The surface this antibody Fv covers on its target, a PilZ domain-containing protein from Croceicoccus, is a patch of strands and loops that mixes aromatic and aliphatic side chains with charged ones. All structures and binding outcomes here are computed, not measured.

Target sequence: MHALLQRKRPSAQARPRRYATAVGLTIPANLRPSGGRGFSTVVHDFSIGGFSGTAAEPLREGTLCWLYVPGIEPLACEVIWWRDNAVGCAFHDLLDFGTYETIVAGCRIPARL

Starting binder: VH: EVKLLESGPGLVAPSESLSITCTISGFSVTSSGVSWIRQPPGKGLEWLGVILRLGNTYFNSLFKSRLSITRDNSKSQVFLEMDSLQTDDTAMYYCAKVLNYAGMDYWGQGTSVTVSS VL: EIVMTQSPKFMSTSIGDRVNITCKATQNVDQFLTWYQQKPGQSPQALIFLASKRATGVPARFTGSGSGTDFTLTINNVKSEDLADYFCLQTDLNTSTFGSGTKLEIK

In silico complex, binder last:
């Protein structure tokens, strides 16, 4: 499931405006489902359309959530799947590329030693 | 440039059904959701429901049994249908673009619907 | 279902005044509250997102505050163009709910 670490398929431009998925990330965040309490999640895959991350407790498909990424306005999303202590969610609105780059660029900045 | 334009029947008889079309340009219905709101004459705003970018719908519980929201992605259109109209369903009906953190950012001009015999 | 109650229902004020409009939710909605302005004959327009973030182009004299269940829209230095109805909207997921509305008149 780490097959896309090399990223990009510009030459496979089957449709314009395809959104890229950054994989293998480790973004600490909080996910708050509707009617429930927020919990810590680690986002591993991220695109302008959605994300996947850790979720120890089951979430029903269609559950509405807020994703809180530090430094970013809260992002509304809906649960698409939950399995094996992981959740996949789709954002209500595709993110603008500036927001996507801000989140992904944070993972490219060298960590403090 | 984001635009939404409502088109409806104007006049509907009691007990009949309402169908309103929201025609969209400047964004794709597969990129953002669309909400429906109404405003009875001289009164406040009532949120009716939403269709999100993947096609899931959510409705105000007061109207859920009478509402349907569908879309045609190839025509960039969203449809509101409401059954069993009564005179108190007379209102201006709006469609609006969803914004992830804030509800709605762009609104149509609205279409007036009068329910009268 | 969440009920959003605005106060006052009507307010008459003078140019240059400071006006406070409140919105109270029956349940915690965290920061997920949007304020709308609706001028006569127009569609609503967003003023404030996320309780306190001004929408693009909105003058600094409009400020929003609060979180949880109690929210305030403040209009400093009221101008004649501020004649409108004002609505809050809770946007904390699933469904949204508008507040009851406040009509602002200018003396």
């Amino acid at each position: 499931m780490h097959a896309l670490l090399q990223r990009k398929r510009p030459s496979a431009q089957a449709r314009p405006r395809r959104y890229a998925t950054a994989v293998g990330l480790t973004i600490p965040a909080n996910l708050r489902p509707s009617g429930g309490r927020g919990f810590s999640t680690v986002v591993h895959d991220f695109s302008i359309g959605g994300f996947s991350g850790t979720a120890a407790e089951p979430l029903r498909e269609g559950t509405l959530c807020w994703l809180y990424v530090p430094g970013i306005e809260p992002l509304a999303c809906e649960v698409i799947w939950w399995r094996d202590n992981a959740v996949g969610c789709a954002f209500h609105d595709l993110l603008d590329f500036g927001t996507y780059e801000t989140i992904v660029a944070g993972c490219r900045i060298p960590a403090r030693l | 440039e984001v635009k939404l334009l409502e088109s409806g029947p104007g006049l509907v008889a009691p007990s009949e059904s309402l169908s309103i079309t929201c025609t969209i340009s400047g964004f794709s219905v597969t990129s953002s959701g669309v909400s429906w709101i109404r405003q009875p004459p001289g009164k406040g705003l009532e949120w009716l429901g939403v269709i999100l970018r993947l096609g899931n719908t959510y409705f105000n519980s007061l109207f859920k049994s009478r509402l349907s929201i569908t879309r045609d992605n190839s025509k960039s259109q969203v449809f509101l249908e409401m059954d069993s109209l009564q005179t108190d369903d007379t209102a201006m009906y709006y469609c609006a673009k969803v914004l992830n953190y804030a509800g709605m950012d762009y609104w149509g001009q609205g279409t007036s619907v009068t329910v009268s015999s | 279902e969440i009920v959003m109650t605005q106060s006052p229902k009507f307010m008459s004020t003078s140019i240059g005044d400071r006006v406070n409009i409140t919105c109270k939710a029956t349940q915690n909605v965290d920061q997920f509250l949007t304020w709308y302005q609706q001028k006569p004959g127009q569609s609503p327009q967003a003023l404030i997102f996320l309780a306190s973030k001004r929408a693009t182009g909105v003058p600094a004299r409009f400020t929003g505050s609060g979180s949880g269940t109690d929210f305030t829209l403040t209009i400093n230095n009221v101008k004649s163009e501020d004649l409108a109805d004002y609505f809050c909207l809770q946007t904390d997921l699933n469904t949204s709910t508008f507040g009851s509305g406040t009509k602002l008149e200018i003396k």

Numbering is sequential along each chain, not by an antibody scheme. Binder residues are marked heavy or light; all others are the target's. Each candidate is compared with the baseline, the best design so far.

Q: What does heavy p.Leu52Ile/p.Leu54Asp do to the starting design?

A: It is predicted to impair binding severely. In CDR-H2, heavy Leu52 lay against His92 and heavy Leu54 against Ala90. Neither replacement holds a steady contact, and the binder shifts. Altered branching at one site and a charge at the other may both spoil the nonpolar fit.

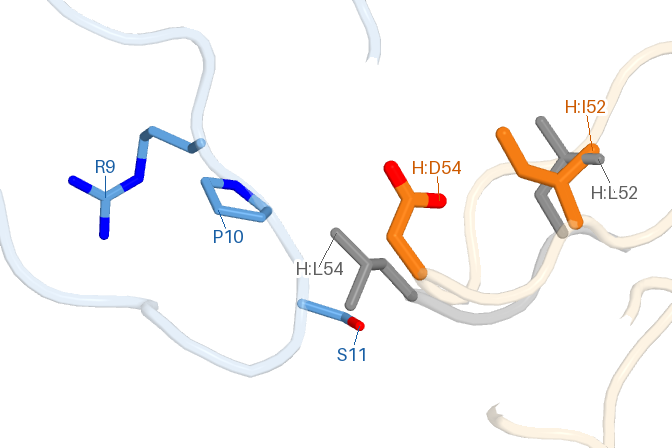
Heavy p.Leu52Ile/p.Leu54Asp near Arg9, Pro10 and Ser11, with the old binder laid onto the new pose, old side chains gray, new ones orange and target residues blue. In every panel, a dashed line is a polar contact in that particular model; the description keeps to bonds found in a majority of the models.

Q: How does light p.Gln31Tyr/p.Phe32Arg fare?

A: By the model, it is far less likely to bind. Light Tyr31 firms up a faint contact with Pro74. However, light Phe32 in CDR-L1 nestled against Trp66, Tyr68 and Pro74, whereas the arginine keeps only Trp66 and sits near the target's Arg32, which probably repels it.

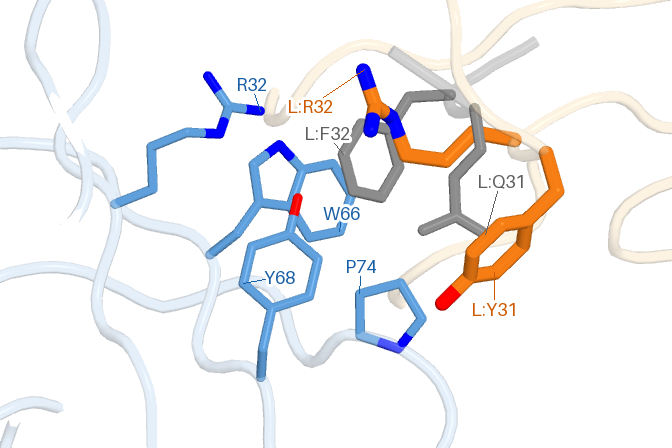
Light p.Gln31Tyr/p.Phe32Arg with the target's Arg32, Trp66, Tyr68 and Pro74.

Q: What follows from heavy p.Ser32Arg with light p.Phe32Trp?

A: The pair is predicted to be strongly deleterious. Light Trp32 keeps the phenylalanine's three partners. In CDR-H1, heavy Arg32 trades the serine's hydrogen bond to Asp93 for packing there and a bond to the Leu94 backbone, while heavy Lys97 loses its salt bridge to Asp93. Added bulk could be responsible, but the contacts hardly explain so large a drop.

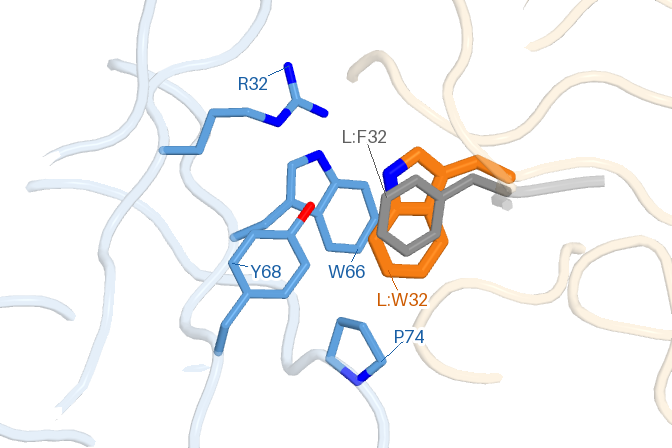
Light p.Phe32Trp with the target's Arg32, Trp66, Tyr68 and Pro74.

Q: What is the effect of heavy p.Arg53Lys/p.Tyr58Arg?

A: Predicted binding is greatly impaired. Heavy Arg53 in CDR-H2 hydrogen-bonded to the backbone of Gly49 and Phe91 and lay along His92 to Leu94. Lysine, lacking the broad guanidinium group, makes only a salt bridge to Asp93. Heavy Arg58 gives up the tyrosine's bond to the Gly62 backbone and most of its contact with Leu64, and the binder moves.

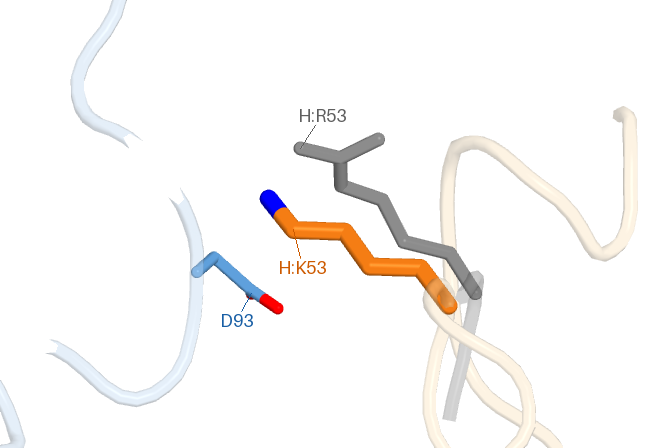
Heavy p.Arg53Lys with Asp93, the old binder laid onto the new pose.

Q: And heavy p.Ser32Glu with light p.Leu50Gln?

A: This candidate is less likely to bind, by the model. Heavy Glu32 loses the serine's bond to Asp93, an unpromising partner for another acid. In CDR-L2, the polar light Gln50 abandons the leucine's packing against Glu73 and Pro74. The pose changes, and either mutation could be the cause.

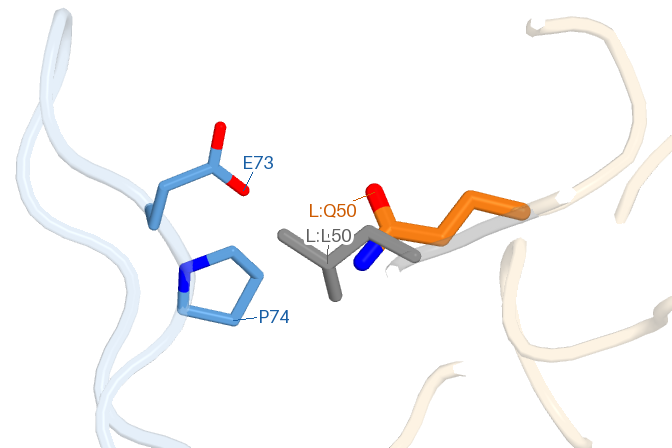
Light p.Leu50Gln with Glu73 and Pro74.

Q: How does the model judge light p.Leu93Ser/p.Asn94Ser?

A: The change is predicted to be neutral, and the baseline stays. In CDR-L3, light Ser93 grazes Ser34 and Leu64 as the leucine did, and light Ser94 takes over the asparagine's contact with Leu64. Heavy Lys97 loses its salt bridge, which suggests that link is dispensable.

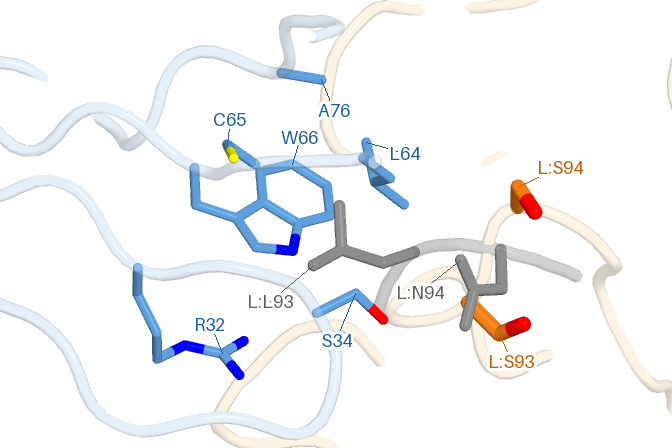
Light p.Leu93Ser/p.Asn94Ser with Ser34, Leu64, Cys65 and Trp66.

Q: What comes of heavy p.Arg53Ile with light p.Thr91Trp?

A: Predicted binding is about unchanged, so neither is kept. Heavy Ile53 cannot form the arginine's backbone hydrogen bonds and only brushes that area. In CDR-L3, light Trp91 presses against Trp66 and Ala76, where threonine scarcely reached Trp66. A gain may be offsetting a loss, though neither mutation is tested alone.

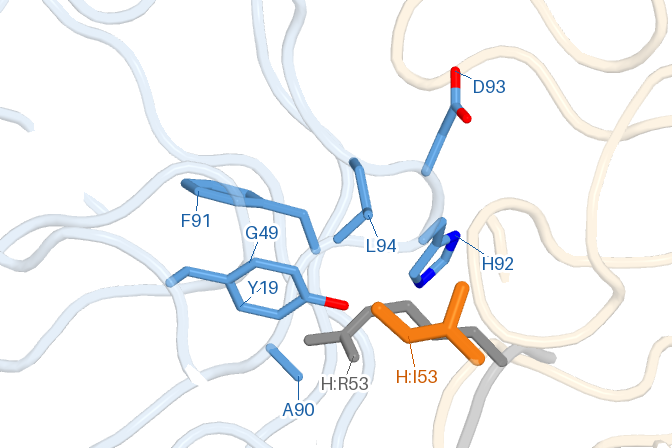
Heavy p.Arg53Ile with Gly49, Phe91, His92, Asp93 and Leu94.

Q: What does heavy p.Gly33Asn/p.Asn100Gly bring?

A: It is predicted to impair binding. In CDR-H1, heavy Asn33 packs and hydrogen-bonds with His92, which glycine hardly touched. In CDR-H3, heavy Asn100 bonded to the backbone of His92 and Asp93; glycine leaves a single bond from its own backbone to Asp93. Heavy Tyr101 also lets go of Glu73, and light Phe32 of Tyr68.

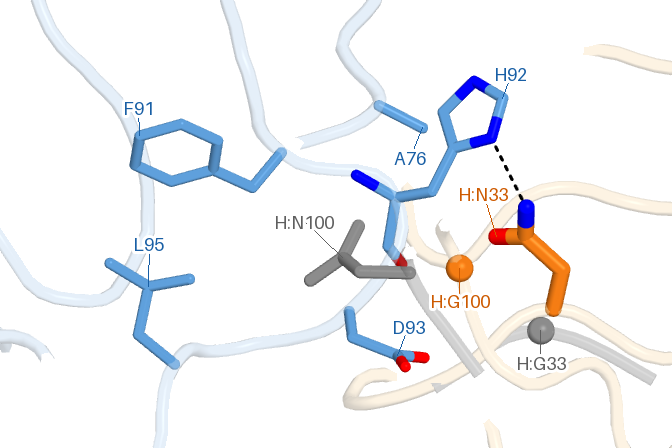
Heavy p.Gly33Asn/p.Asn100Gly with Phe91, His92 and Asp93.

Q: Where does heavy p.Leu54Phe with light p.Asp30Glu lead?

A: The model makes it less likely to bind. Heavy Phe54 adds Glu78 to the leucine's contact with Ala90. In CDR-L1, light Glu30 preserves the salt bridge to Arg32 and adds a hydrogen bond to Tyr68. These richer contacts leave the decline unexplained.

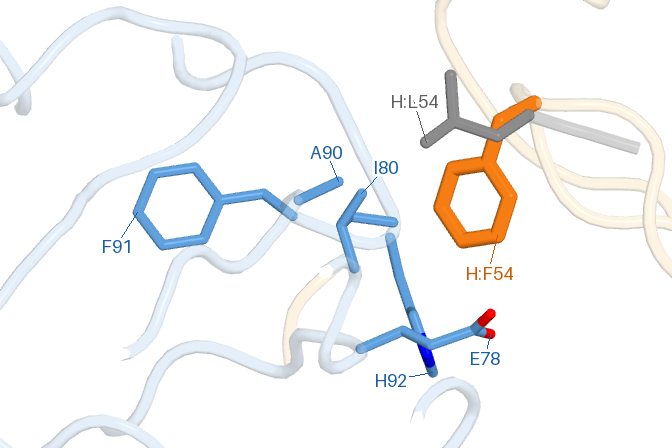
Heavy p.Leu54Phe with Glu78, Ala90 and His92.

Q: How about heavy p.Leu52Thr with light p.Asp30Ile?

A: A strongly deleterious effect is predicted. The shorter heavy Thr52 only skims His92, and light Ile30 touches Arg32 but has no charge to pair with it. Light Lys53 also loses its salt bridge to Glu73. Both packing and charge pairing probably suffer.

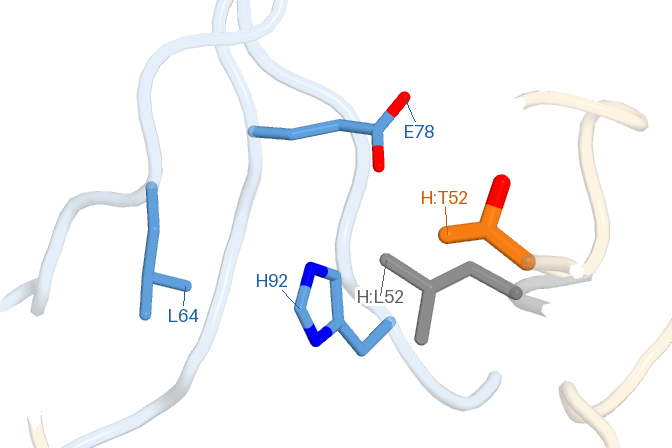
Heavy p.Leu52Thr with Leu64, Glu78 and His92.

Q: What results from heavy p.Gly33Lys with light p.Asp92Asn?

A: Binding is predicted to be impaired. Heavy Lys33 gains packing and a hydrogen bond at His92. Light Asp92 in CDR-L3 formed a salt bridge with Arg32 and a hydrogen bond with Trp66; the neutral asparagine has just a backbone bond to Ser34. Lost charge and crowding near His92 are both plausible causes.

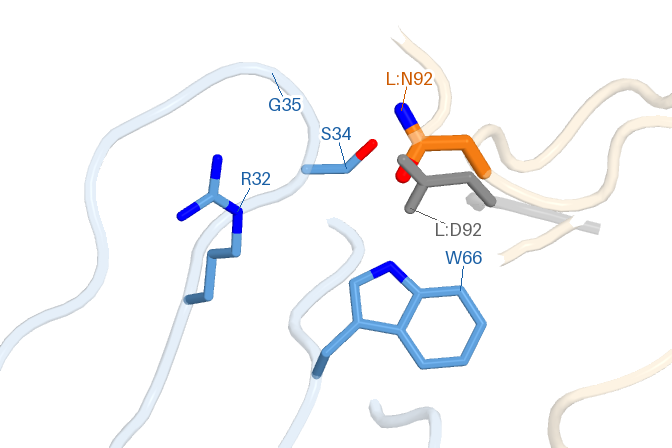
Light p.Asp92Asn with Arg32, Ser34 and Trp66.

Q: How does heavy p.Leu52Lys/p.Tyr58Asn compare?

A: It is much less likely to bind, by the model. Heavy Lys52 retains little of the leucine's contact with His92, and heavy Asn58 holds neither Gly62 nor Leu64. The binder shifts and heavy Ser31 leaves Leu94, perhaps because two packing surfaces vanish together.

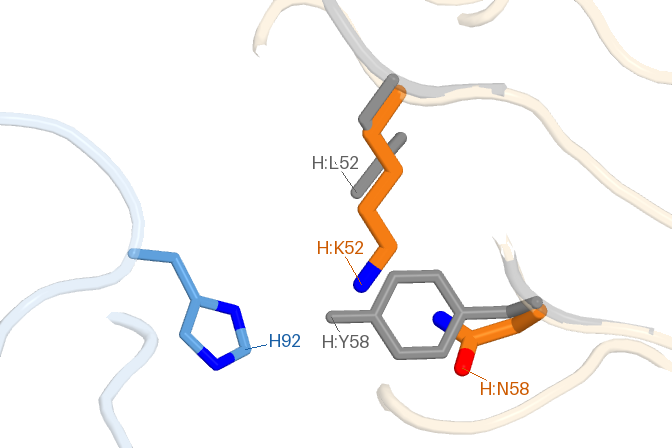
Heavy p.Leu52Lys/p.Tyr58Asn with His92, the old binder laid onto the new pose.

Q: What does heavy p.Leu52Trp/p.Asn100Gly do?

A: It is predicted to improve binding, and both mutations enter the baseline. Heavy Trp52 keeps the His92 contact, with a broad ring that plausibly suits histidine better than leucine does. Heavy Gly100 again reduces the asparagine's contacts to one backbone bond with Asp93, while heavy Tyr101 gains Trp66. The same glycine appeared in an impaired candidate, which points toward the tryptophan without isolating it.

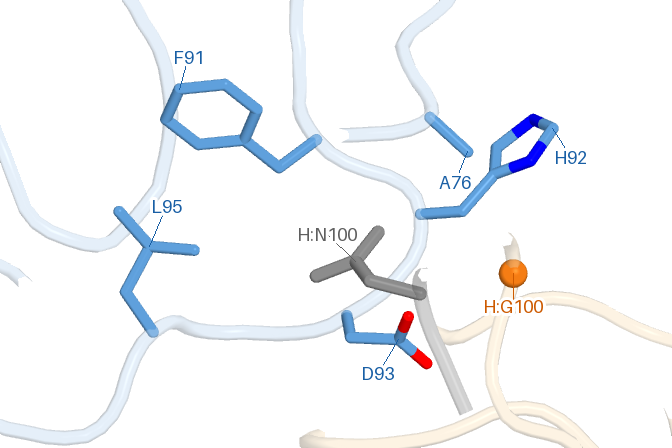
Heavy p.Asn100Gly with Phe91, His92 and Asp93.

Q: On this baseline, what is the effect of heavy p.Tyr58Arg with light p.Asn94Pro?

A: The pair is predicted to be beneficial and is carried forward. Heavy Tyr58 now bonds to Glu78, and arginine exchanges that for glancing contact with Gly62 and Leu64. Light Pro94, like the asparagine in this baseline, makes only faint contact. Nearby, light Leu93 gains a backbone bond to Ser34 and packing with Leu64, and light Asp30 regains its bridge to Arg32. Proline may brace CDR-L3 in a useful shape. Heavy Arg58 earlier accompanied a large loss, so context evidently matters.

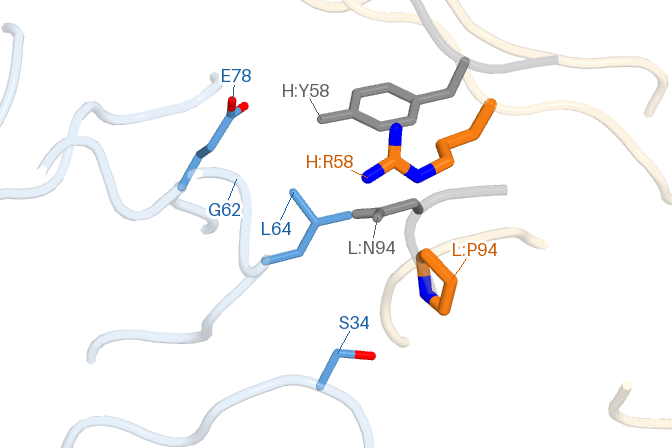
Heavy p.Tyr58Arg and light p.Asn94Pro with Ser34, Gly62, Leu64 and Glu78.

Q: How does heavy p.Ser32Tyr/p.Val98Asn fare?

A: It is predicted to impair binding heavily. Heavy Tyr32 rests against Asp93, which serine only grazes in this baseline, and heavy Asn98 in CDR-H3 stays as peripheral as valine was. The contacts offer no clear cause, although this is another larger replacement for heavy Ser32.

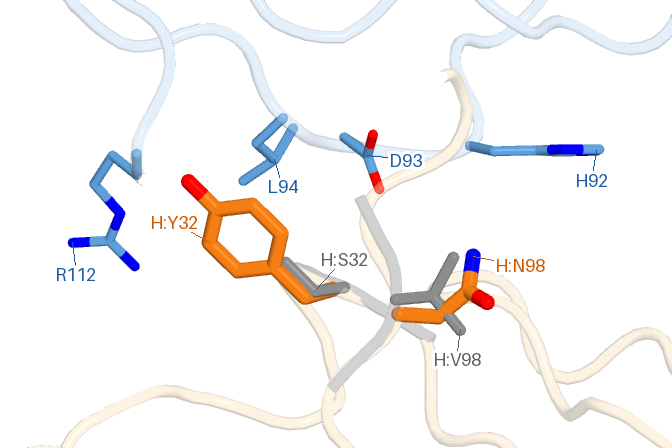
Heavy p.Ser32Tyr/p.Val98Asn with His92, Asp93 and Leu94.

Q: What follows from heavy p.Asn56Asp with light p.Asp92Asn?

A: By the model, binding becomes far less likely. Heavy Asn56 in CDR-H2 hydrogen-bonded to Glu78, whereas aspartate sets one negative charge beside another. Light Asn92 bonds to Arg32 and Trp66 but forfeits the salt bridge. With shapes nearly unchanged, electrostatics is the likely explanation.

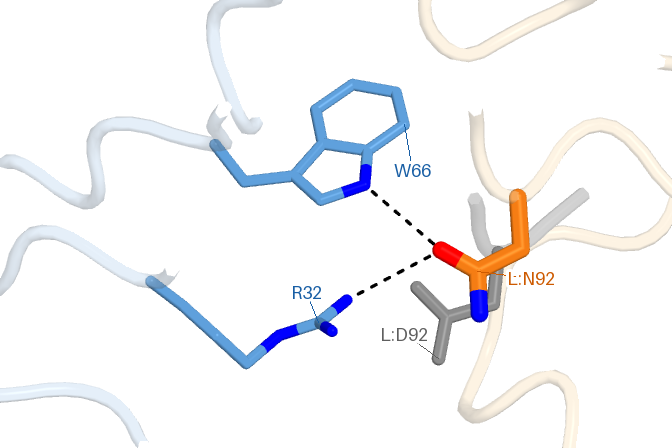
Light p.Asp92Asn with Arg32 and Trp66.

Q: And heavy p.Gly33Thr/p.Trp52Asp?

A: This is predicted to be highly deleterious. Heavy Thr33 hydrogen-bonds to Asp93, which glycine only brushed. Heavy Asp52 gives up the ring's contact with His92 and lies near Glu78, probably adding repulsion to lost packing.

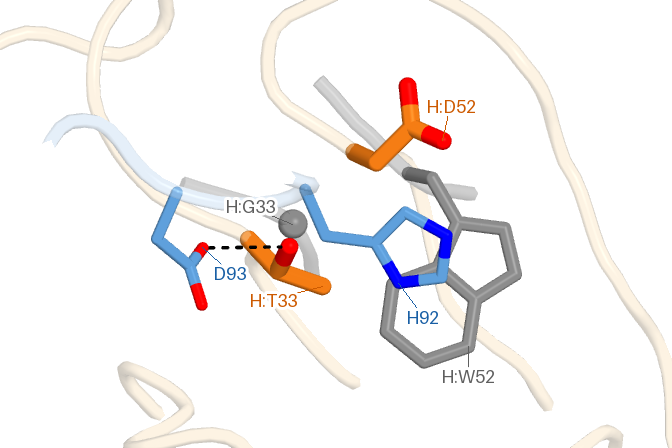
Heavy p.Gly33Thr/p.Trp52Asp with His92 and Asp93.

The best design overall carries heavy p.Leu52Trp/p.Tyr58Arg/p.Asn100Gly and light p.Asn94Pro. It is predicted to bind better than the start, with a confidently modelled interface.

Final binder: VH: EVKLLESGPGLVAPSESLSITCTISGFSVTSSGVSWIRQPPGKGLEWLGVIWRLGNTRFNSLFKSRLSITRDNSKSQVFLEMDSLQTDDTAMYYCAKVLGYAGMDYWGQGTSVTVSS VL: EIVMTQSPKFMSTSIGDRVNITCKATQNVDQFLTWYQQKPGQSPQALIFLASKRATGVPARFTGSGSGTDFTLTINNVKSEDLADYFCLQTDLPTSTFGSGTKLEIK

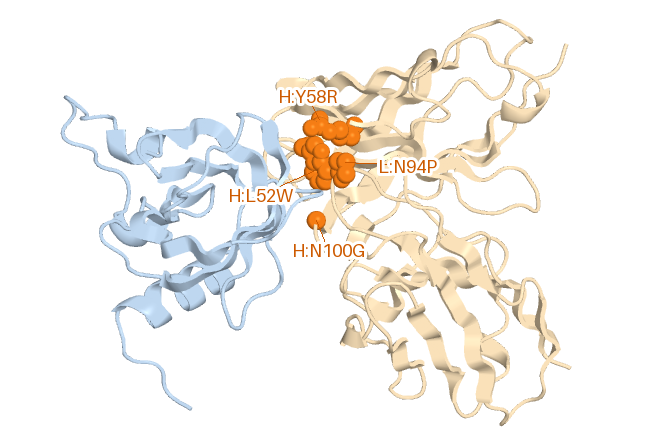
The whole final complex, with the target pale blue, the binder pale orange and side chains that differ from the start as orange spheres.

Because the mutations come in pairs, what this target wants at any one position is an inference. Along His92 to Leu94, the predictions favor a large aromatic at heavy 52, the backbone bonds of heavy Ser31 and heavy Gly100, and arginine at heavy 53, although isoleucine there is tolerated alongside light Trp91. Heavy Ser32 and heavy Gly33 appear best left small, since every enlargement accompanies a predicted loss, even when it adds contacts.

Over Trp66, Glu73 and Pro74, the predictions favor rings and nonpolar packing from light Phe32, light Leu50 and heavy Tyr101. The target's Arg32 is best met by aspartates at light 30 and 92, and Glu78 by a neutral hydrogen-bond donor such as heavy Asn56. Near Leu64, they favor heavy Arg58 together with light Pro94, beside the packing of light Leu93. They disfavor acids at heavy 52, 54 and 56, a positive charge at light 32, and removing the negative charges that face the target's Arg32.